Scientist: A helical tryptophan sits amid the site this antibody Fv addresses on a glyoxalase-like domain-containing protein from Lysobacter.

The target sequence is: MINAHEQSEGRLFLQLYCHDQEQMAQFYESVLPFARVSDYIHGTGGGGEGYRHLVLARKDNGGAQIHLIHAKSWEEKALIGNLHFCVSVRRPLQIREFIEWRGLNVVAYHEAPWQETLVFQDPAGNTVSAVAFAPEVVGCGS

The starting design is: VH: QVQLQQSGPELVRPGASVKMSCKASGYTFPVYLDHWVKQRPGQALEWIGMIINIGDTVTLNQKFRGKATLNVDKSSNTAYMQLSSLTSEDSAVYYCARSRSPIEYWGQGTTLTVSS VL: DIQMTQSPASLSASVGETVTITCRASENVGNSLTWYQQKQGKSPQLLVYNANNLAEGVPSRFSGSGSGTQFSLKINSLQPEDFGGYFCQHRLLFPATFGGGTKLEVK

Structure prediction before any mutation:
Amino acid sequence: MINAHEQSEGRLFLQLYCHDQEQMAQFYESVLPFARVSDYIHGTGGGGEGYRHLVLARKDNGGAQIHLIHAKSWEEKALIGNLHFCVSVRRPLQIREFIEWRGLNVVAYHEAPWQETLVFQDPAGNTVSAVAFAPEVVGCGS
Amino acid sequence: QVQLQQSGPELVRPGASVKMSCKASGYTFPVYLDHWVKQRPGQALEWIGMIINIGDTVTLNQKFRGKATLNVDKSSNTAYMQLSSLTSEDSAVYYCARSRSPIEYWGQGTTLTVSS
Amino acid sequence: DIQMTQSPASLSASVGETVTITCRASENVGNSLTWYQQKQGKSPQLLVYNANNLAEGVPSRFSGSGSGTQFSLKINSLQPEDFGGYFCQHRLLFPATFGGGTKLEVK
């Protein structure tokens, strides 16, 4: 019998520390093709308040997942905004308008004959590159 | 330079549906967001939701889920909002707005009156 | 939902005076704050975006400030055309909630 844990082996998880898990989840759900696949309180058996376990995954393929972690300790807070990563998307220019309308930072936009790239910051300050290939959109690393 | 022309005033009975339009003229952007806003007399503006002209993505205020439906007809450059199951609480002025940040245009508003 | 509390609800002032309108968010919205002007019987018009940037064509006597949960719109040396309604809006989370508005009237 294969348990669910063994089926998840080899999966890449990105851990994003943040001040506000809900803000970050809403951002990724509205800006990128992510959905919540887990959202519950974990670890209450120890008598504490527990931790909100919030995980996002790609809607279209279930590939890399984002684990949103509320930074509580001083050391964890120092990790906020420290990641740079790439996500394949269909329409980088569409994402730009969502980001700009919300008042978030667009770092760069590049267009080449074979690739369109938008670089922006999420609410925690991580750098995200949204990439589409032209003429056929294959996505970054997928 | 873009002008948004909204459809005229509507007087309807409770329980009916209404479909409002917002037609853009002049230069249009390749990518833009269309927003809808409700304003009852003497009350604050209320955000209903938005639709992007590419990808057909709609985001609604939860308060309006089941009440409002947003659409865009790209060939006529016209955004639509349908309101269903109308009640007196739906009587208001409804605005459309089109944005490509930081540029934003507003329609003149459509007055909806729901009366028995 | 993030609540936007705007004050004062009503304000009387004379031409040439300087006035300040405030907006408080119930949660941190960063710089995601917009100010609108709405004249009686007219649609809203964008004044300020991202807390402190003037929209195209807005006179420099207008200025926005603040971040996080506290925001202000300042109008220096009021002109006759400045009287009317003013609204703030956050755009960080959905729904993109508006403040209750401020009516600026001539004294």
């Amino acid at each position: 019998m294969i348990n669910a844990h063994e089926q998840s082996e080899g999966r890449l998880f990105l851990q994003l520390y943040c001040h506000d898990q809900e803000q970050m989840a809403q951002f990724y759900e509205s800006v990128l093709p992510f959905a919540r696949v887990s959202d519950y309180i974990h670890g209450t058996g120890g008598g504490g308040e527990g931790y909100r376990h919030l995980v996002l995954a790609r809607k279209d393929n279930g590939g890399a997942q984002i684990h949103l972690i509320h930074a509580k300790s001083w050391e964890e807070k120092a990790l906020i905004g420290n990641l740079h990563f790439c996500v394949s998307v269909r329409r980088p220019l569409q994402i730009r308008e969502f980001i700009e309308w919300r008042g978030l930072n667009v770092v760069a936009y590049h267009e080449a004959p074979w690739q369109e790239t938008l670089v922006f910051q999420d609410p925690a300050g991580n750098t995200v590159s949204a990439v589409a290939f032209a003429p056929e959109v294959v996505g970054c690393g997928s | 330079q873009v002008q948004l022309q909204q459809s005229g005033p509507e007087l309807v009975r409770p329980g009916a549906s209404v479909k409002m339009s917002c037609k853009a003229s002049g230069y249009t952007f390749p990518v833009y967001l269309d927003h809808w806003v409700k304003q009852r007399p003497g009350q604050a503006l209320e955000w209903i939701g938005m639709i992007i002209n590419i990808g057909d993505t709609v985001t609604l205020n939860q308060k309006f889920r089941g009440k409002a439906t947003l659409n865009v007809d790209k060939s006529s450059n016209t955004a639509y909002m349908q309101l269903s199951s109308l009640t007196s609480e739906d009587s208001a002025v409804y605005y459309c707005a089109r944005s490509r940040s930081p540029i934003e245009y507003w329609g003149q508003g459509t007055t909806l009156t729901v009366s028995s | 939902d993030i609540q936007m509390t705007q004050s004062p609800a009503s304000l009387s002032a004379s031409v040439g005076e300087t006035v300040t309108i405030t907006c408080r968010a119930s949660e941190n919205v960063g710089n995601s704050l917009t100010w609108y002007q709405q004249k009686q019987g007219k649609s809203p018009q964008l004044l300020v975006y991202n807390a402190n940037n003037l929209a195209e064509g807005v006179p420099s006597r207008f200025s926005g400030s603040g971040s996080g949960t506290q925001f202000s719109l300042k109008i220096n040396s009021l002109q006759p055309e400045d009287f009317g309604g003013y609204f703030c809006q956050h755009r960080l989370l959905f729904p993109a909630t508006f403040g209750g508005g401020t009516k600026l009237e001539v004294k």

How do they meet?

Colleague: Every structure and change in binding here is a prediction, with nothing measured. Numbering runs sequentially along each chain; antibody residues are marked heavy or light, and the rest are the target's. That tryptophan, Trp101, is surrounded by heavy Leu33 and His35 and light Arg91, Phe94 and Ala96. Heavy CDR2 lies along Arg91, Gln94 and Phe98. Each design is compared with the parent, the best so far.

Scientist: What comes of changing heavy leucine 33 to histidine, light serine 32 to tryptophan and light leucine 93 to histidine?

Colleague: The predicted effect is strongly negative. In the parent, heavy Leu33 rests against Glu97, Phe98 and Trp101, light Ser32 hydrogen-bonds to the Arg102 backbone, and light Leu93 touches Gln23 and Gln26. The variant cannot be placed reliably, and no single replacement can be blamed.

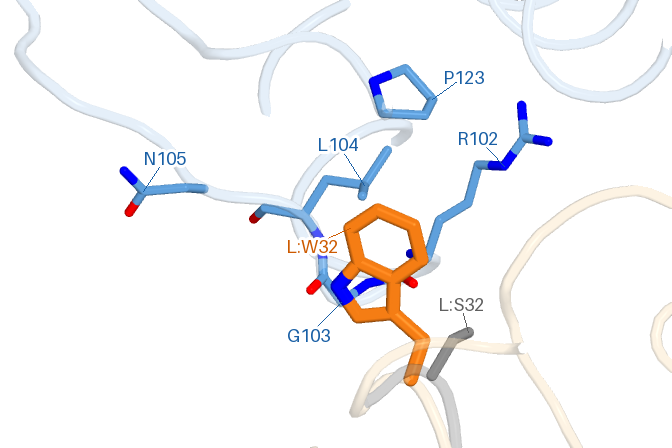
Light serine 32 to tryptophan, overlaid on the parent's pose near Arg102 and Pro123, with the old side chain gray, the new orange and target residues blue. Only one of the repeated predictions is pictured each time, with dashes for its possible hydrogen bonds; a bond that most other predictions lack is treated as absent in the text.

Scientist: And heavy isoleucine 52 to proline, threonine 57 to valine and glutamate 104 to isoleucine?

Colleague: The predicted effect is neutral, so the parent stays. Heavy Pro52 keeps isoleucine's contacts with Gln94 and Phe98. The other two positions go from grazing the target to having no consistent contact.

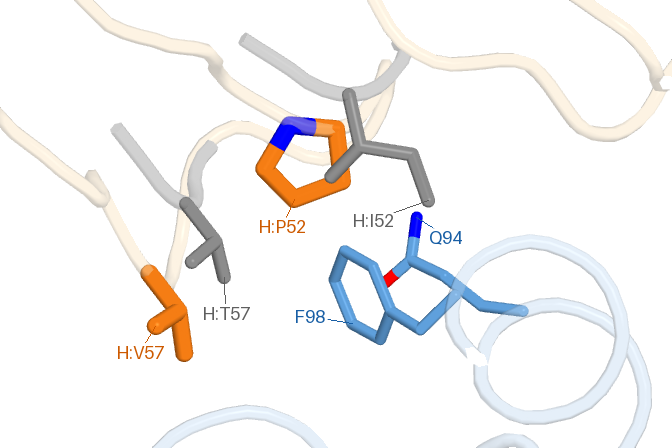
Heavy isoleucine 52 to proline and threonine 57 to valine, beside Gln94 and Phe98.

Scientist: What about light arginine 91 to glutamate?

Colleague: That has a large negative predicted effect. This CDR3 arginine lies against Trp101, and with glutamate no dependable pose emerges. A positive charge can interact favorably with an aromatic ring, which a carboxylate probably cannot imitate.

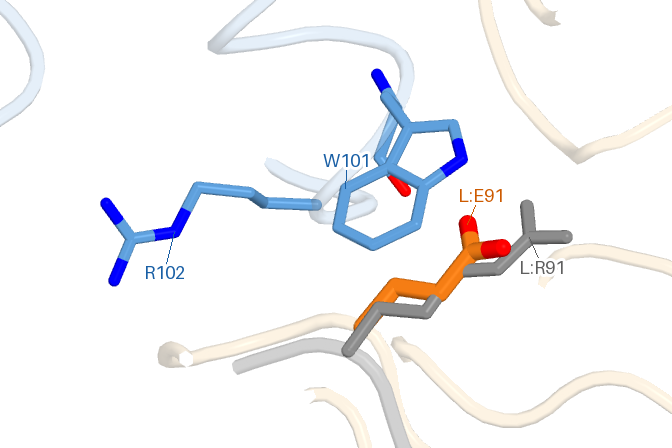
Light arginine 91 to glutamate, overlaid on the parent's pose near Trp101 and Arg102.

Scientist: Suppose that replacement comes with heavy isoleucine 54 to leucine and glycine 55 to aspartate?

Colleague: Again the predicted effect is strongly negative. The parent's heavy Ile54 touches target Arg91 and bonds through its backbone to Gln94, while heavy Gly55 has no lasting contact. The new arrangement is uncertain, but the light glutamate could explain the loss by itself.

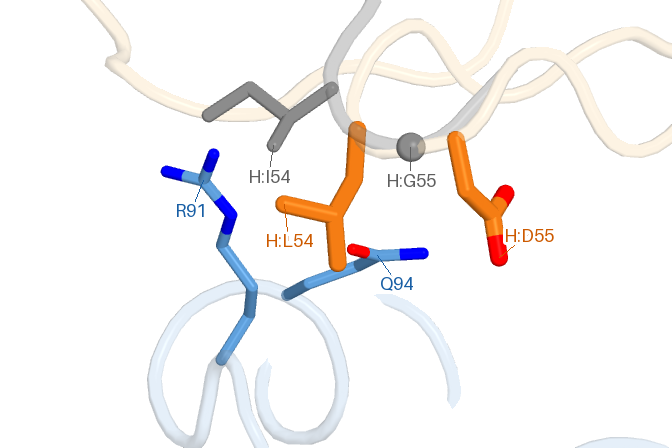
Heavy isoleucine 54 to leucine and glycine 55 to aspartate, overlaid on the parent's pose near target Arg91 and Gln94.

Scientist: How does heavy leucine 33 to tryptophan fare?

Colleague: Predicted binding is about unchanged, and the parent stays. The larger ring in CDR1 still meets Glu97, Phe98 and Trp101. Gains elsewhere, including heavy Met50 against Trp101, may balance losses such as heavy Val31 leaving Leu93.

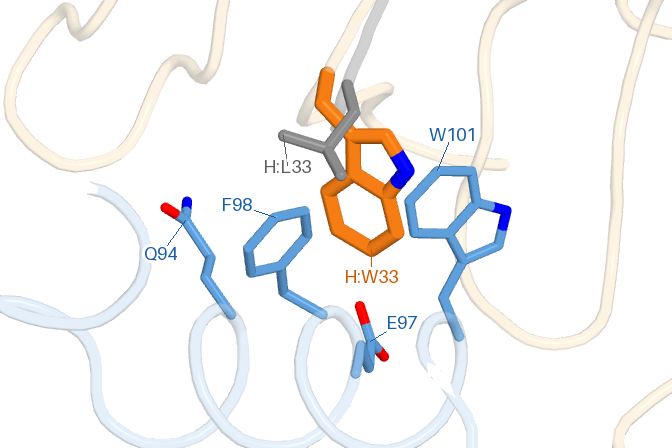
Heavy leucine 33 to tryptophan near Glu97, Phe98 and Trp101, with the parent overlaid on the new pose.

Scientist: And heavy methionine 50 to aspartate?

Colleague: The predicted effect is sharply negative. Methionine packs against Phe98, whereas aspartate only brushes Phe98 and Trp101. Light Phe94 also loses Trp101, and heavy Val31 loses Leu93. A short, charged side chain probably suits this aromatic patch poorly.

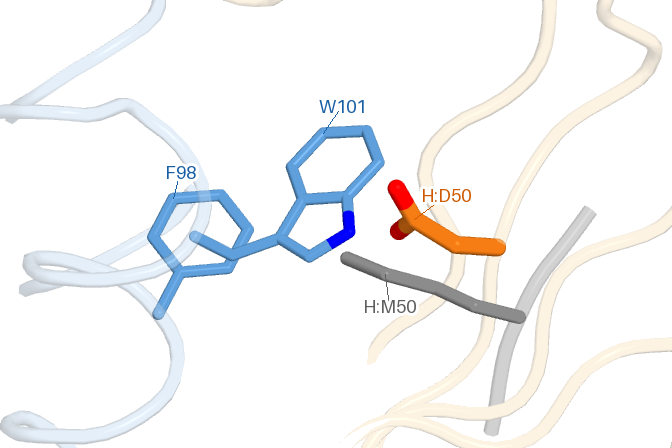
Heavy methionine 50 to aspartate, beside Phe98 and Trp101.

Scientist: What of heavy leucine 33 to arginine, with light arginine 91 to lysine and leucine 92 to isoleucine?

Colleague: Together their predicted effect is strongly negative. Two of the original residues flank Trp101, and light Leu92 touches Gln23 while its backbone bonds to Arg102. Lysine preserves the charge, but with three replacements and no trustworthy pose, the cause stays open.

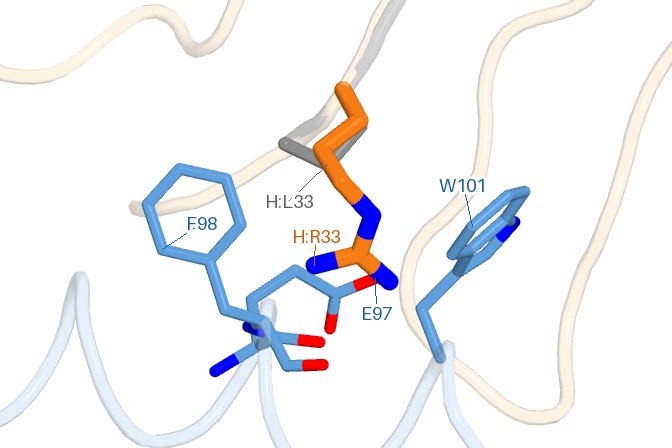
Heavy leucine 33 to arginine, overlaid on the parent's pose near Glu97, Phe98 and Trp101.

Scientist: What does light serine 32 to asparagine do?

Colleague: Its predicted effect is negative. Both side chains hydrogen-bond to the Arg102 backbone, and the heavy chain even gains packing on Trp101 and Phe98, so the contacts do not explain the decline.

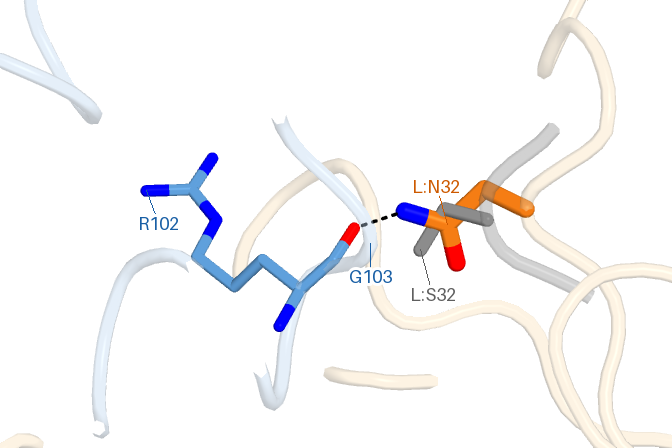
Light serine 32 to asparagine, beside Arg102 and Gly103.

Scientist: And heavy leucine 33 to phenylalanine, heavy isoleucine 52 to leucine and light leucine 92 to asparagine?

Colleague: A large negative effect is predicted. The original residues cover the helix from Gln94 to Arg102 and reach Gln23. No reliable pose shows what their replacements do, so their contributions cannot be separated.

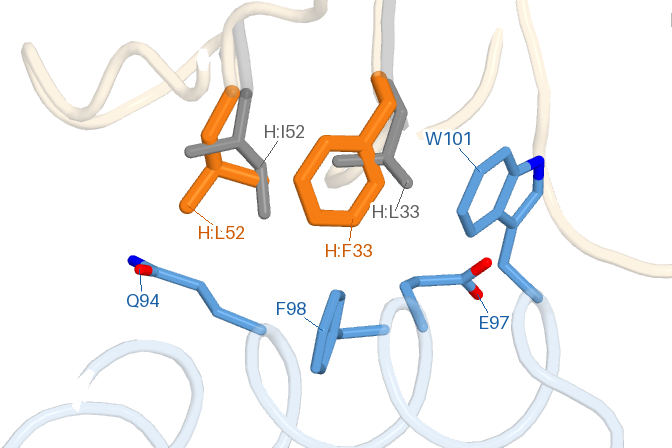
Heavy leucine 33 to phenylalanine and isoleucine 52 to leucine, near Gln94, Phe98 and Trp101.

Scientist: How about heavy glycine 55 to proline?

Colleague: The predicted effect is neutral, and glycine stays. It makes no stable contact and proline only skims Gln94, so this position seems to contribute little directly.

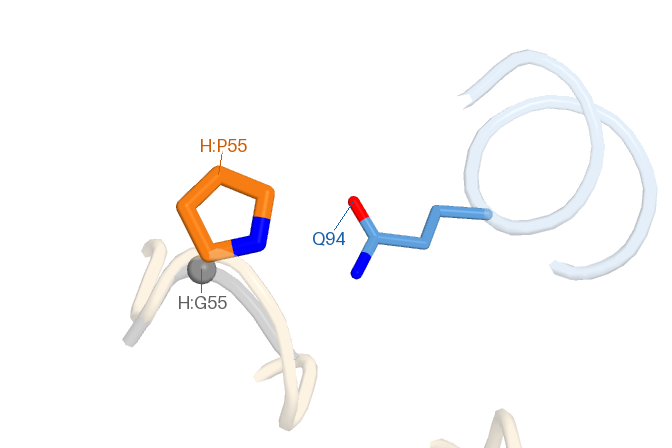
Heavy glycine 55 to proline, beside Gln94.

Scientist: And heavy isoleucine 52 to phenylalanine?

Colleague: There is essentially no predicted effect, so the parent stays. The ring keeps Gln94 and Phe98 and adds Glu97, while light Phe94 reaches Phe98. More contact need not mean stronger predicted binding.

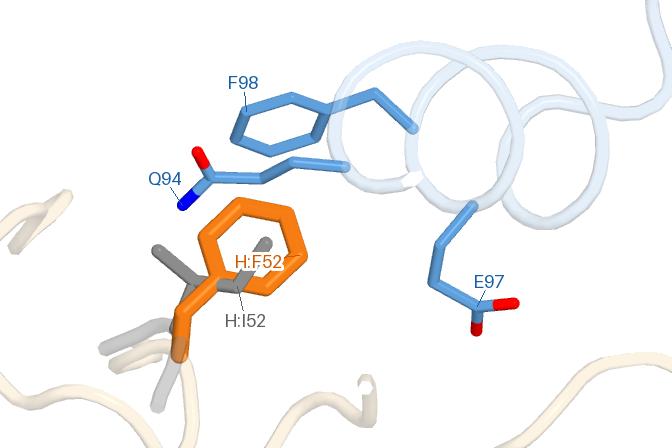
Heavy isoleucine 52 to phenylalanine, beside Gln94, Glu97 and Phe98.

Scientist: What happens with light arginine 91 to leucine?

Colleague: The predicted effect is strongly negative. Arginine's contact with Trp101 gives way to an uncertain pose. Since leucine and glutamate both fare badly, charge reversal cannot be the whole story; arginine's reach and flat, cationic tip probably matter.

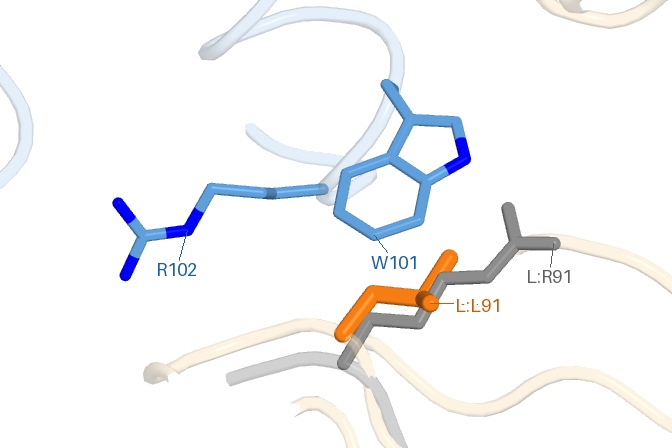
Light arginine 91 to leucine, near Trp101 and Arg102.

Scientist: And heavy isoleucine 52 to proline alone?

Colleague: The predicted effect is positive, and this becomes the parent. Both residues touch Gln94 and Phe98, so contacts do not explain the gain, though proline may steady the loop. In the earlier combination, heavy Val57, heavy Ile104 or both apparently cancel this benefit.

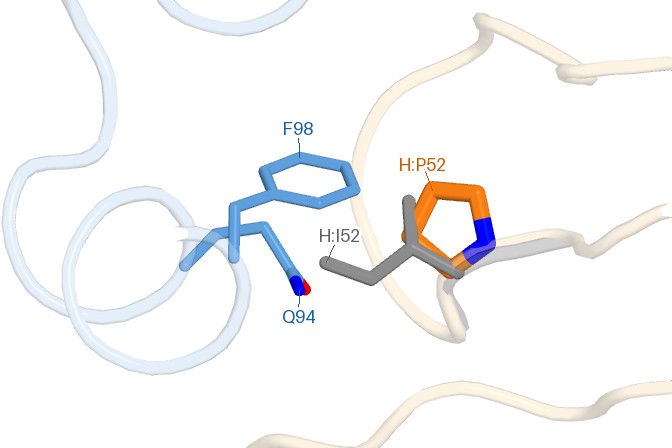
Heavy isoleucine 52 to proline, beside Gln94 and Phe98.

Scientist: What about heavy isoleucine 54 to serine?

Colleague: It has a positive predicted effect and joins the proline in the parent. Serine keeps the contact with target Arg91 and adds a hydrogen bond to Gln94. Heavy Asp56 gains a salt bridge to that arginine and its own bond to Gln94. A small hydroxyl side chain plausibly lets these polar groups pair up.

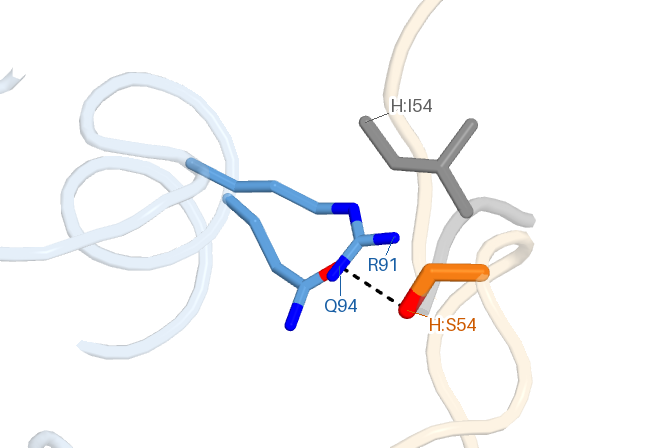
Heavy isoleucine 54 to serine, beside target Arg91 and Gln94.

Scientist: And heavy threonine 57 to aspartate, heavy valine 58 to isoleucine and light glycine 30 to leucine?

Colleague: The predicted effect is positive, and all three carry forward. Heavy Asp57 trades threonine's packing against Phe98 for a hydrogen bond to Gln94, which heavy Asp56 gives up. Light Leu30 reaches Pro123, where glycine has no regular contact, and heavy position 58 stays off the target. Either new contact could help, but neither is isolated.

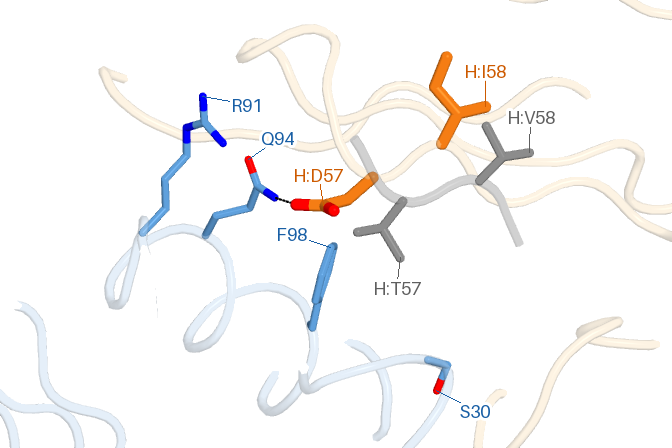
Heavy threonine 57 to aspartate and valine 58 to isoleucine, near Gln94 and Phe98.

Scientist: What comes of heavy aspartate 57 to asparagine, with light leucine 92 to threonine and leucine 93 to proline?

Colleague: Here the predicted effect is negative, so the parent stays. Heavy Asn57 keeps the Gln94 bond and touches Phe98. Light Thr92 rests against Arg102 but loses leucine's backbone bond to it and the packing against Gln23 and Leu104. Light Pro93 leaves Gln23 and scarcely reaches Gln26. Those losses may outweigh new contacts around Trp101.

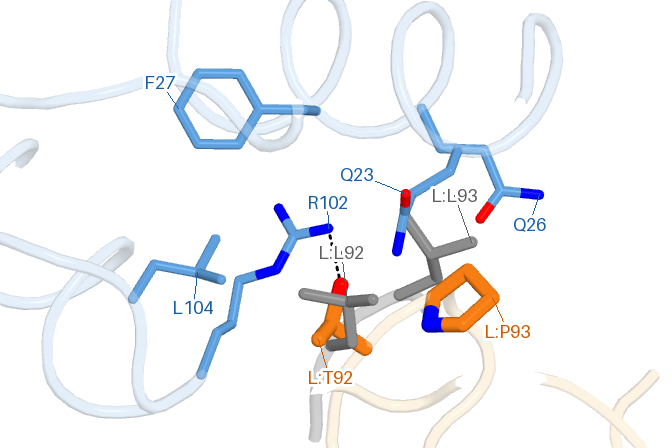
Light leucine 92 to threonine and leucine 93 to proline, near Gln23, Gln26, Arg102 and Leu104.

Scientist: Which design is best overall?

Colleague: The one with heavy Pro52, Ser54, Asp57 and Ile58 and light Leu30. Against the start, its predicted effect is strongly positive.

Its sequence is: VH: QVQLQQSGPELVRPGASVKMSCKASGYTFPVYLDHWVKQRPGQALEWIGMIPNSGDDITLNQKFRGKATLNVDKSSNTAYMQLSSLTSEDSAVYYCARSRSPIEYWGQGTTLTVSS VL: DIQMTQSPASLSASVGETVTITCRASENVLNSLTWYQQKQGKSPQLLVYNANNLAEGVPSRFSGSGSGTQFSLKINSLQPEDFGGYFCQHRLLFPATFGGGTKLEVK

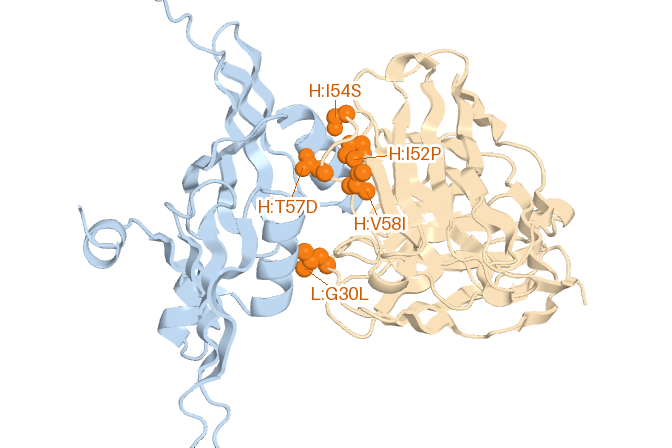
The whole final complex, with the target pale blue, the binder pale orange and side chains differing from the start as orange spheres.

Scientist: So what does this target want from a binder?

Colleague: The predictions favor enclosing Trp101 with light Arg91, Phe94 and Ala96, plus a hydrogen bond from heavy His35. Phe98 suits nonpolar neighbors: methionine at heavy 50, proline at heavy 52 and leucine at heavy 33, where tryptophan is tolerated. Target Arg90, Arg91 and Gln94 suit small polar or acidic partners, here heavy Ser54, Asp56 and Asp57. Serine is favored at light 32, as are leucines at light 30, 92 and 93, though the evidence for those leucines and heavy Asp57 comes only from combined replacements. The predictions argue against replacing light Arg91, putting aspartate at heavy 50, enlarging light Ser32, or expecting bulk alone to help.